The binder covered a surface of strands and helix on a STAS/SEC14 domain-containing protein from Vibrio, where a hydrophobic patch lay among charged side chains. Every structure and binding effect described here was computed, not measured.

Target sequence: MITHGITIGLERTDNEVFVSIKAIGKLTHDDYKRLVPMLDSVLEKVEDPKVRVLFDATDFQGWELRAAWDDLKIGISHGSVFDKVALLGSHKWQDVAAKVSNWFMNGEVRSFHEQDEALKWLLS

Starting nanobody (VHH): QLQLVESGGGLVQAGGSMRLSCAASRNIDGFRVGWHRQAPGKQRELVAKITGTTISYADSVKGRFTISRDNTKNTVYLQMNSLKVEDTAVYYCAARELLGETVYWGQGTQVTVSS

Predicted complex (target, then binder):
């Protein structure tokens, strides 16, 4: 049980990789420095997959060092093959959603308020 | 919470066909869904699963069984053809949200294949 930070989960089929990234609490500069290495580690042994992401910000409470988070870019060590990115959050986080959408260089990014609809889209 | 109810089981002669249905209490478009079976004295085994557009089958049923889903009815089907006595089992529907940990199970439906 953590009060802040980022957790990453992975699930795969033969054809796609599904990644959950959950942001919890007020994210620190240490959380910022760990995100890309953690994601790269999770995807290390997966070759050129279609990557579909659930970015779950439902427990997200803000940022430390906002400027660094504004400039974050996410890639995969073996290529950037993001297919779909679902941003899951509350009604008050639209500017956060715009910021997070800029982290992903490829693929379609959509915002959702309901987990069921985000997951439906990721599987479509 | 999600409730799953299987139906369509019963007695069938070897070589026959049967279709099982798994009705979900709510939308399952964001779930992976599978059919498992448990024969007497055996452990429960995966028979078929569907995740989005990706389908897989146990080797023992490939070419004979077909899994499909109708999202307008929140229902997943298992079409079983060329049935063998070895297919006799209780068949269970199972579902889990994509990226989730909780597996929801139905109560099971008996399929008995007579020679």
């Amino acid at each position: 049980m953590i009060t802040h930070g980022i957790t990453i989960g992975l699930e795969r089929t033969d054809n796609e990789v599904f990644v959950s990234i959950k942001a919890i609490g007020k994210l620190t500069h240490d959380d910022y420095k760990r995100l890309v290495p953690m994601l790269d580690s999770v995807l290390e042994k997966v070759e050129d997959p279609k990557v579909r992401v659930l970015f779950d910000a439902t427990d997200f409470q803000g940022w430390e060092l906002r400027a660094a988070w504004d400039d974050l870019k996410i890639g995969i060590s073996h290529g950037s093959v993001f297919d779909k990115v679902a941003l899951l959050g509350s009604h008050k986080w639209q500017d956060v959603a715009a910021k997070v959408s800029n982290w992903f260089m490829n693929g379609e990014v959509r915002s959702f308020h309901e987990q069921d609809e985000a997951l439906k889209w990721l599987l479509s | 919470q999600l409730q799953l109810v299987e139906s369509g089981g019963g007695l069938v002669q070897a070589g026959g066909s049967m279709r099982l249905s798994c009705a979900a209490s709510r939308n399952i478009d964001g779930f992976r869904v599978g059919w498992h079976r448990q024969a007497p004295g055996k452990q429960r085994e995966l028979v078929a699963k569907i995740t989005g557009t990706t389908i897989s089958y146990a080797d023992s049923v490939k070419g004979r069984f077909t899994i499909s889903r109708d999202n307008t009815k929140n229902t997943v089907y298992l079409q079983m053809n060329s049935l063998k006595v070895e297919d006799t089992a209780v068949y269970y529907c199972a579902a889990r949200e994509l990226l989730g940990e909780t597996v929801y199970w139905g109560q099971g439906t008996q399929v008995t294949v007579s020679s």

Numbering runs sequentially along each chain, not by an antibody scheme. The binder's CDR3 loop spanned the target's strands around F18 and its helix around L119, while CDR2 lay against target T13. CDR1 formed salt bridges with target E11, D116 and K120. This design served as the first lead.

## Trial 1: G52M

Binder G52, in CDR2, only grazed target L123. The G52M variant's predicted binding was far weaker than the current lead's. It had no reliable pose; possibly the loop needed glycine's flexibility or lacked room for a side chain.

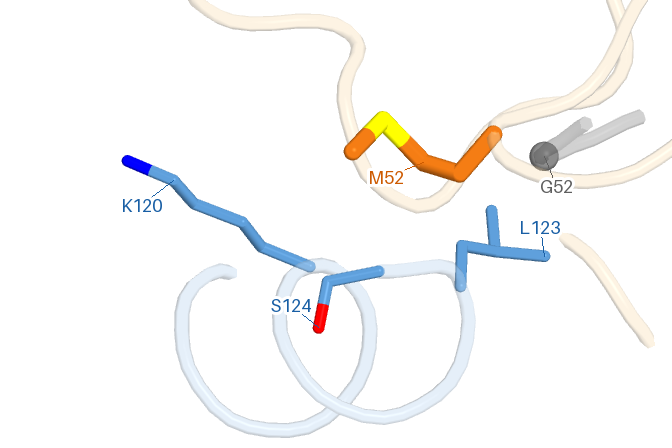
G52M overlaid on the earlier pose, with the old residue gray, the new one orange, and target K120, L123 and S124 blue. Throughout, dashed lines are the polar contacts of just the one model drawn; only those that persist from model to model count as bonds in the text.

## Trial 2: L99K

Binder L99, in CDR3, rested against target F18, V19, S20 and L54 and made a backbone hydrogen bond to E11. Given L99K, the binder was expected to bind far worse. No dependable complex emerged, probably because burying a charge in this largely hydrophobic site was costly.

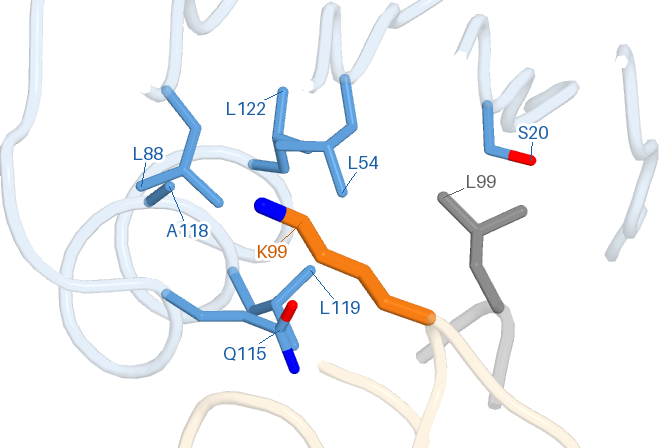
L99K overlaid on the earlier pose, near target S20, L54 and L119.

## Trial 3: R96W

Binder R96, in CDR3, formed a salt bridge with target E11. Against the current lead, the R96W variant was modelled as binding far more weakly. Its placement was uncertain, and either the lost charge or tryptophan's bulk could have been responsible.

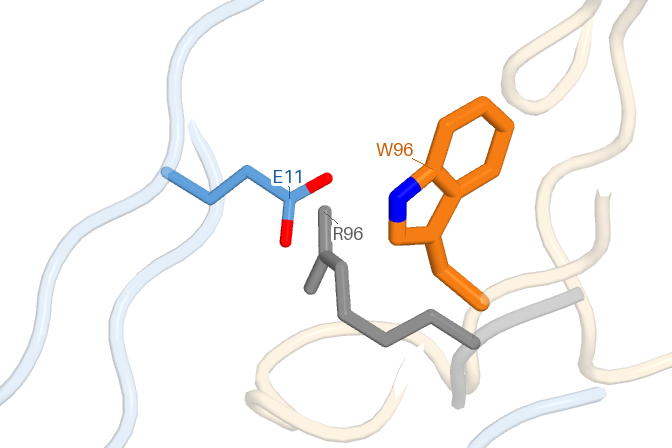
R96W shown with target E11.

## Trial 4: R32G

Binder R32, in CDR1, lay against target E11 and formed a salt bridge with it. Predicted binding after R32G fell sharply, with no trustworthy pose. The lost contact need not have been the cause, since glycine also loosens the backbone and may have unsettled the loop.

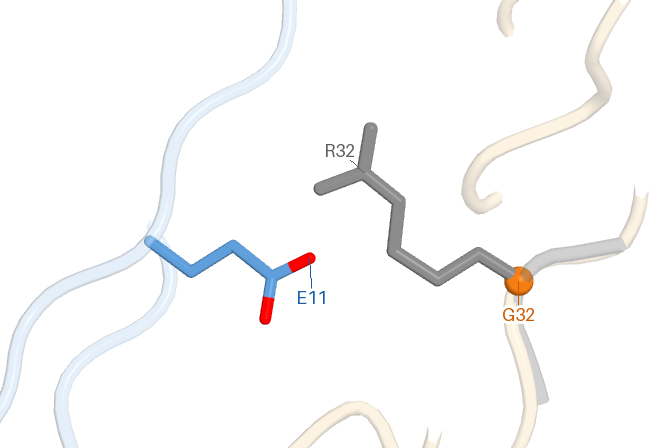
R32G overlaid on the earlier pose, beside target E11.

## Trial 5: R96Y

Tyrosine replaced binder R96, the CDR3 partner of target E11. Compared with the current lead, R96Y was predicted to reduce affinity greatly. New contacts could not be assigned. As with tryptophan, a neutral ring seemed a poor substitute for a flexible, positive side chain facing glutamate.

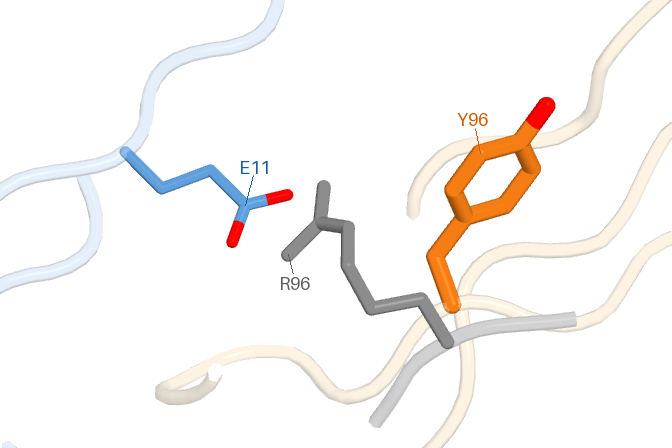
R96Y overlaid on the earlier pose, beside target E11.

## Trial 6: G52L

Leucine replaced binder G52, which had brushed target L123. The G52L variant's computed binding was much weaker than the current lead's. It found no convincing pose, and together with methionine it suggested that this part of CDR2 could not accommodate bulk.

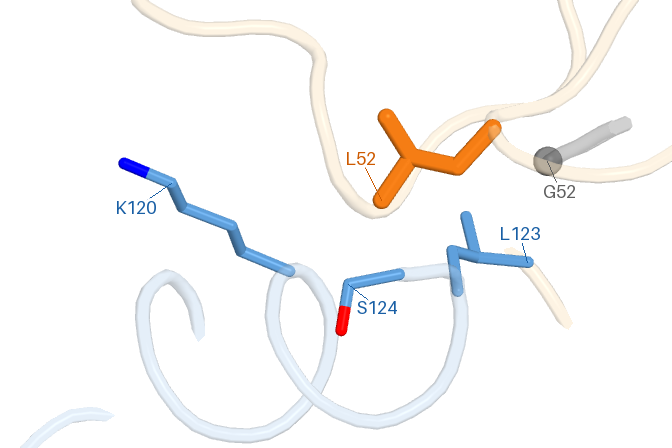
G52L overlaid on the earlier pose, near target K120, L123 and S124.

## Trial 7: R32K

Lysine replaced binder R32, which had paired with target E11. With R32K, the binder was expected to bind about as well as before, and the replacement was not kept. K32 retained both the packing and the salt bridge, apparently an adequate substitute with nothing extra to offer.

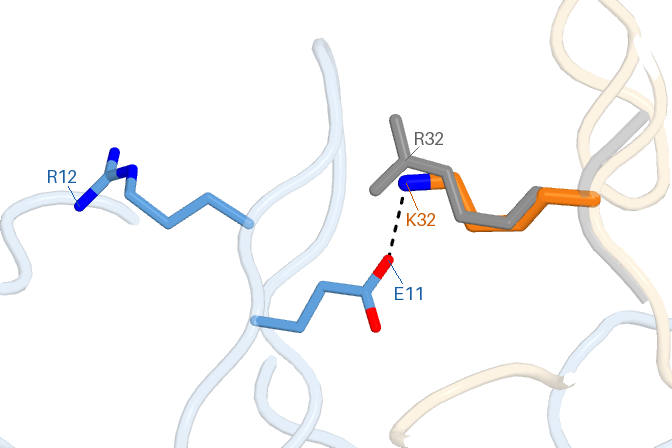
R32K shown with target E11 and R12.

## Trial 8: L99I

Binder L99, seated against target F18, V19, S20 and L54, was exchanged for its isomer. Versus the current lead, the L99I variant bound far more weakly in the prediction. Its pose was unresolved. Isoleucine is similarly hydrophobic but branches nearer the backbone, so shape probably mattered, perhaps also for the backbone hydrogen bond to target E11.

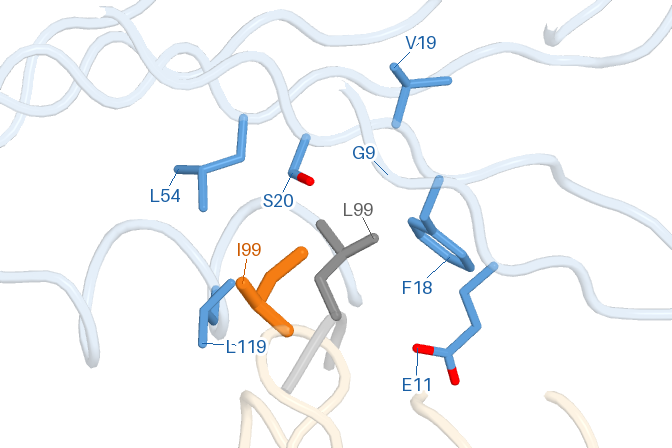
L99I overlaid on the earlier pose, among target E11, F18, V19, S20 and L54.

## Trial 9: T54V

Binder T54, in CDR2, leaned on target T13. After T54V, computed binding was greatly reduced, and no reliable arrangement appeared. Valine swaps threonine's hydroxyl for a methyl, which may have suited this polar edge poorly, although the old contact did not explain so large a loss.

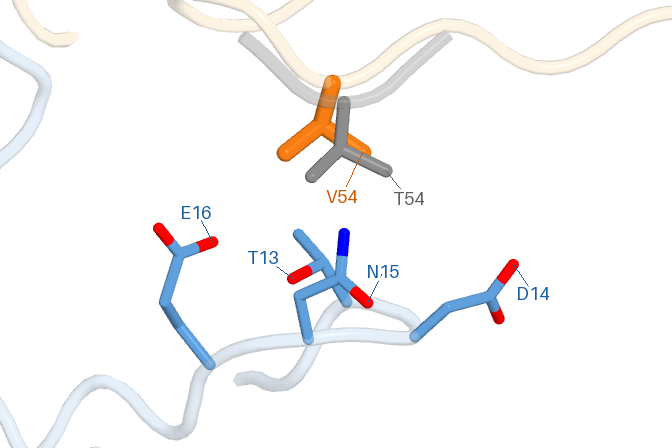
T54V overlaid on the earlier pose, near target T13, D14, N15 and E16.

## Trial 10: T54R

Arginine replaced binder T54, whose contact had been target T13. T54R was predicted to enhance affinity, and the variant became the current lead.

R54 lay against target T13, E16 and L123, formed a salt bridge with E16 and hydrogen-bonded to the L123 backbone. Binder T51 also gained contact with L123. Arginine's reach apparently linked strand and helix, outweighing the nearby positive charge of target R52.

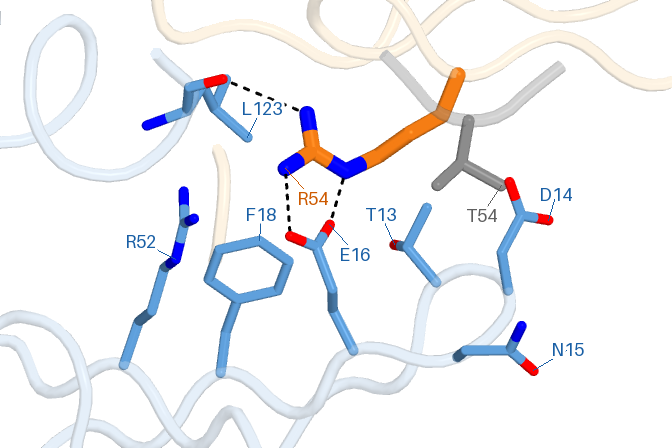
T54R shown with target T13, E16, R52 and L123.

## Trial 11: L98Y

Binder L98, in CDR3, nestled against target F18, L119 and L123. Given L98Y, the current lead was expected to bind far worse. The variant could not be placed with confidence; tyrosine was plausibly too large or too polar for this hydrophobic space between strand and helix.

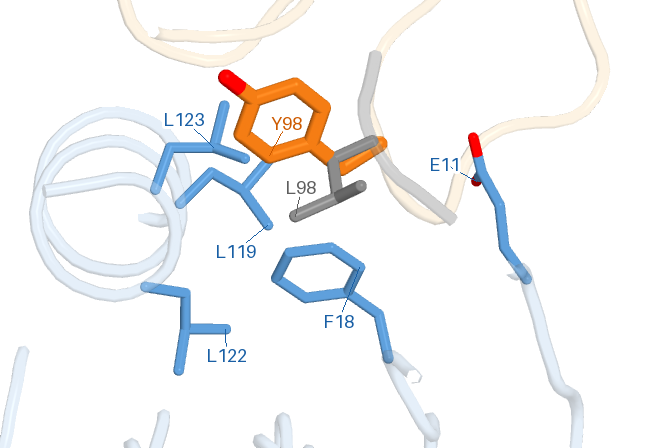
L98Y overlaid on the earlier pose, among target F18, L119 and L123.

## Trial 12: L98V

Valine replaced binder L98 at the same patch of target F18, L119 and L123. Set against the current lead, the L98V variant was modelled as a much weaker binder. It too lacked a credible pose. A shorter side chain may have failed to span the patch, suggesting that hydrophobicity alone was insufficient.

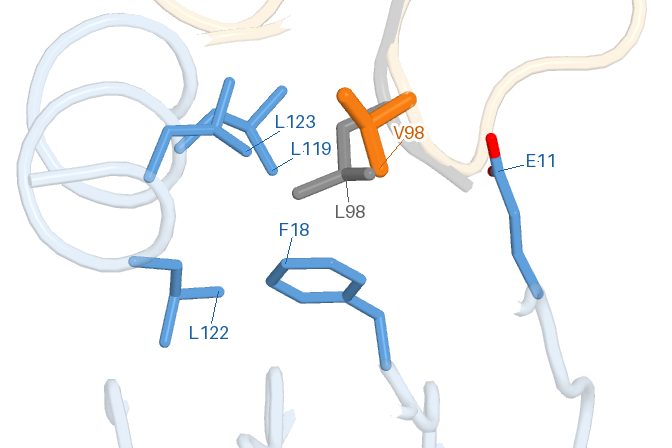
L98V overlaid on the earlier pose, among target F18, L119 and L123.

## Trial 13: R54K

Binder R54 touched target T13, E16 and L123. The R54K variant's predicted binding was weaker than the current lead's, so arginine stayed. K54 kept the packing and salt bridge with E16 but lost T13 and L123, including the backbone hydrogen bond, while binder R32 picked up contact with T13. Charge seemed to supply only part of arginine's benefit.

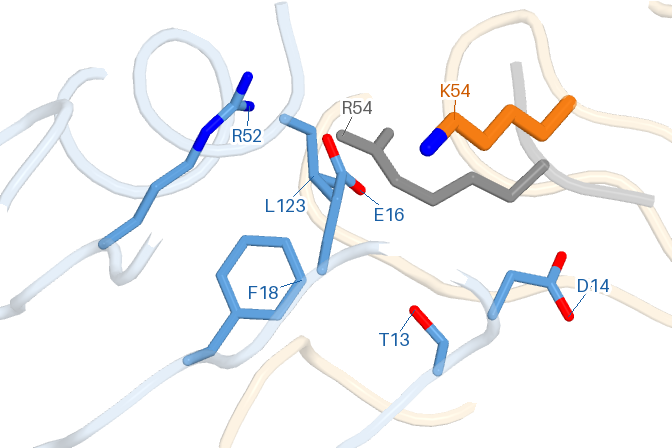
R54K shown with target T13, E16, R52 and L123.

## Trial 14: R54Y

Tyrosine replaced binder R54, which had bridged target E16 and the L123 backbone. With R54Y, the binder was expected to bind much worse. No clear binding geometry remained, perhaps because a rigid, neutral ring could neither form the salt bridge nor follow arginine's path.

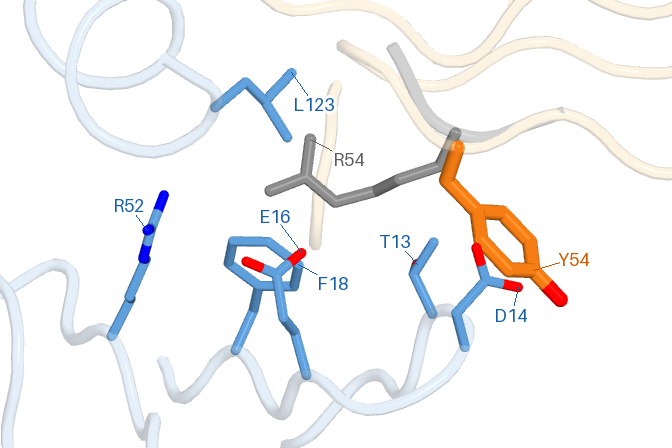
R54Y overlaid on the earlier pose, near target T13, E16 and L123.

## Trial 15: T51L

Binder T51, in CDR2, sat against target T13 and L123. Versus the current lead, the T51L variant was computed to bind far more tightly, and it took over as lead, carrying T51L/T54R.

L51 kept only the contact with L123. Leucine probably made a better hydrophobic partner for that helix residue than polar threonine had, though the contacts alone did not account for the size of the gain.

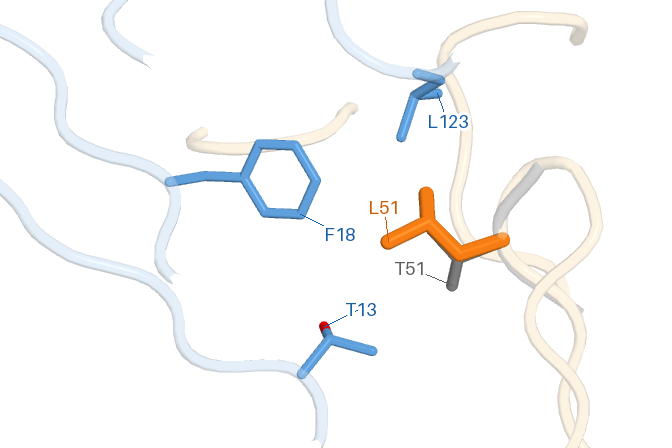
T51L shown with target T13, F18 and L123.

## Trial 16: R32A

In the current lead, binder R32 formed a salt bridge with target E11 and a hydrogen bond with T13. Predicted binding after R32A was essentially unchanged, and the lead stood.

A32 made no persistent target contact, so arginine's interactions appeared dispensable here. That favored a backbone explanation for R32G, although glycine had been tested before the CDR2 replacements were in place.

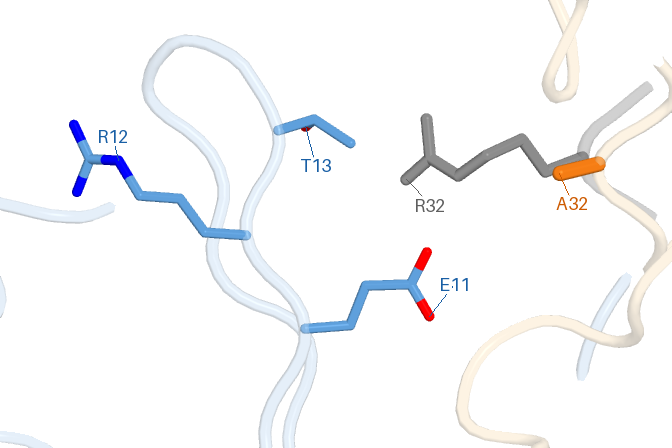
R32A shown with target E11, R12 and T13.

## Trial 17: R54K

Lysine was tried again, now alongside binder L51, where R54 still engaged target T13, E16 and L123. Compared with the current lead, R54K was predicted to reduce affinity greatly. K54 merely brushed target N15 and E16, this time without a salt bridge. Arginine's longer, forked side chain seemed necessary to reach both E16 and the L123 backbone.

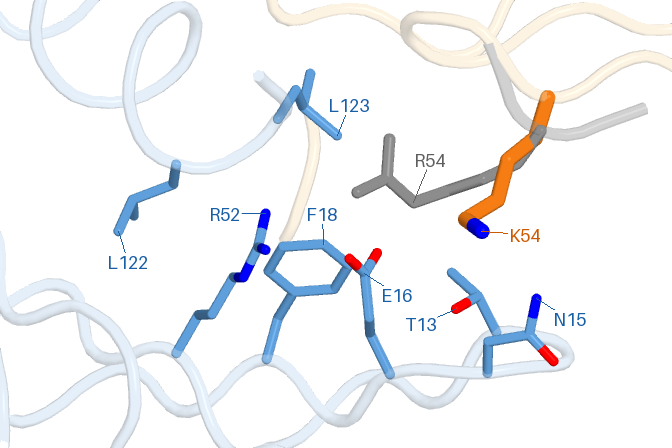
R54K shown with target T13, N15, E16 and L123.

## Trial 18: R32K

Lysine replaced binder R32, the partner of target E11 and T13. The R32K variant was modelled as binding about as strongly as the current lead and was not carried forward. K32 kept the E11 salt bridge but lost the T13 hydrogen bond, which presumably contributed little.

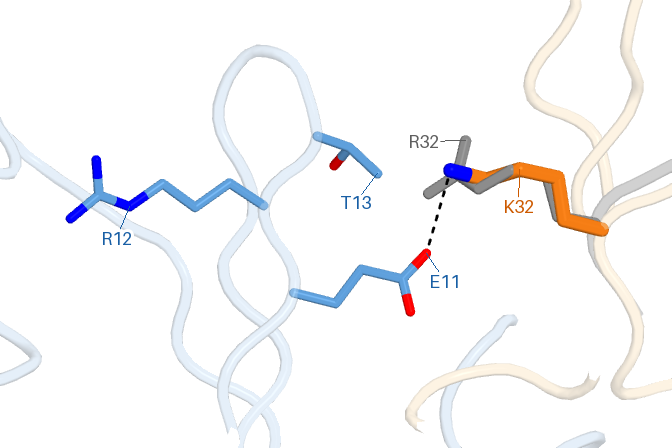
R32K shown with target E11, R12 and T13.

## The resulting design and the target's preferences

The best design overall was T51L/T54R. It was predicted to bind far better than the start, with moderate confidence in its modelled interface.

Final sequence: QLQLVESGGGLVQAGGSMRLSCAASRNIDGFRVGWHRQAPGKQRELVAKILGTRISYADSVKGRFTISRDNTKNTVYLQMNSLKVEDTAVYYCAARELLGETVYWGQGTQVTVSS

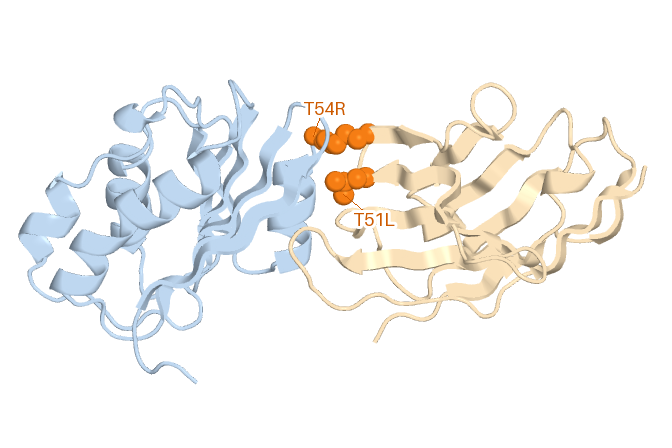
The whole final complex, with the target pale blue, the binder pale orange and the T51L/T54R side chains as orange spheres.

The predictions favored a hydrophobic center built on binder L98, against target F18, L119 and L123, and binder L99, against target F18, V19, S20 and L54. In CDR2 they favored leucine at 51, facing target L123, and arginine at 54, joining target E16 to the L123 backbone.

Near target E11, they favored keeping binder R96, although only aromatic alternatives were tried. Binder position 32 accepted lysine or alanine, a reminder that a modelled salt bridge need not add affinity. Binder R26, D29 and E97 contacted the target's helix but were never varied, so their value remained unknown.

On these predictions, the binder replacements to avoid were glycine at 32, bulky residues at 52, lysine, valine or tyrosine at 54, and aromatic rings at 96. The same held for departures from leucine at 98 and 99, even ones as mild as L98V and L99I.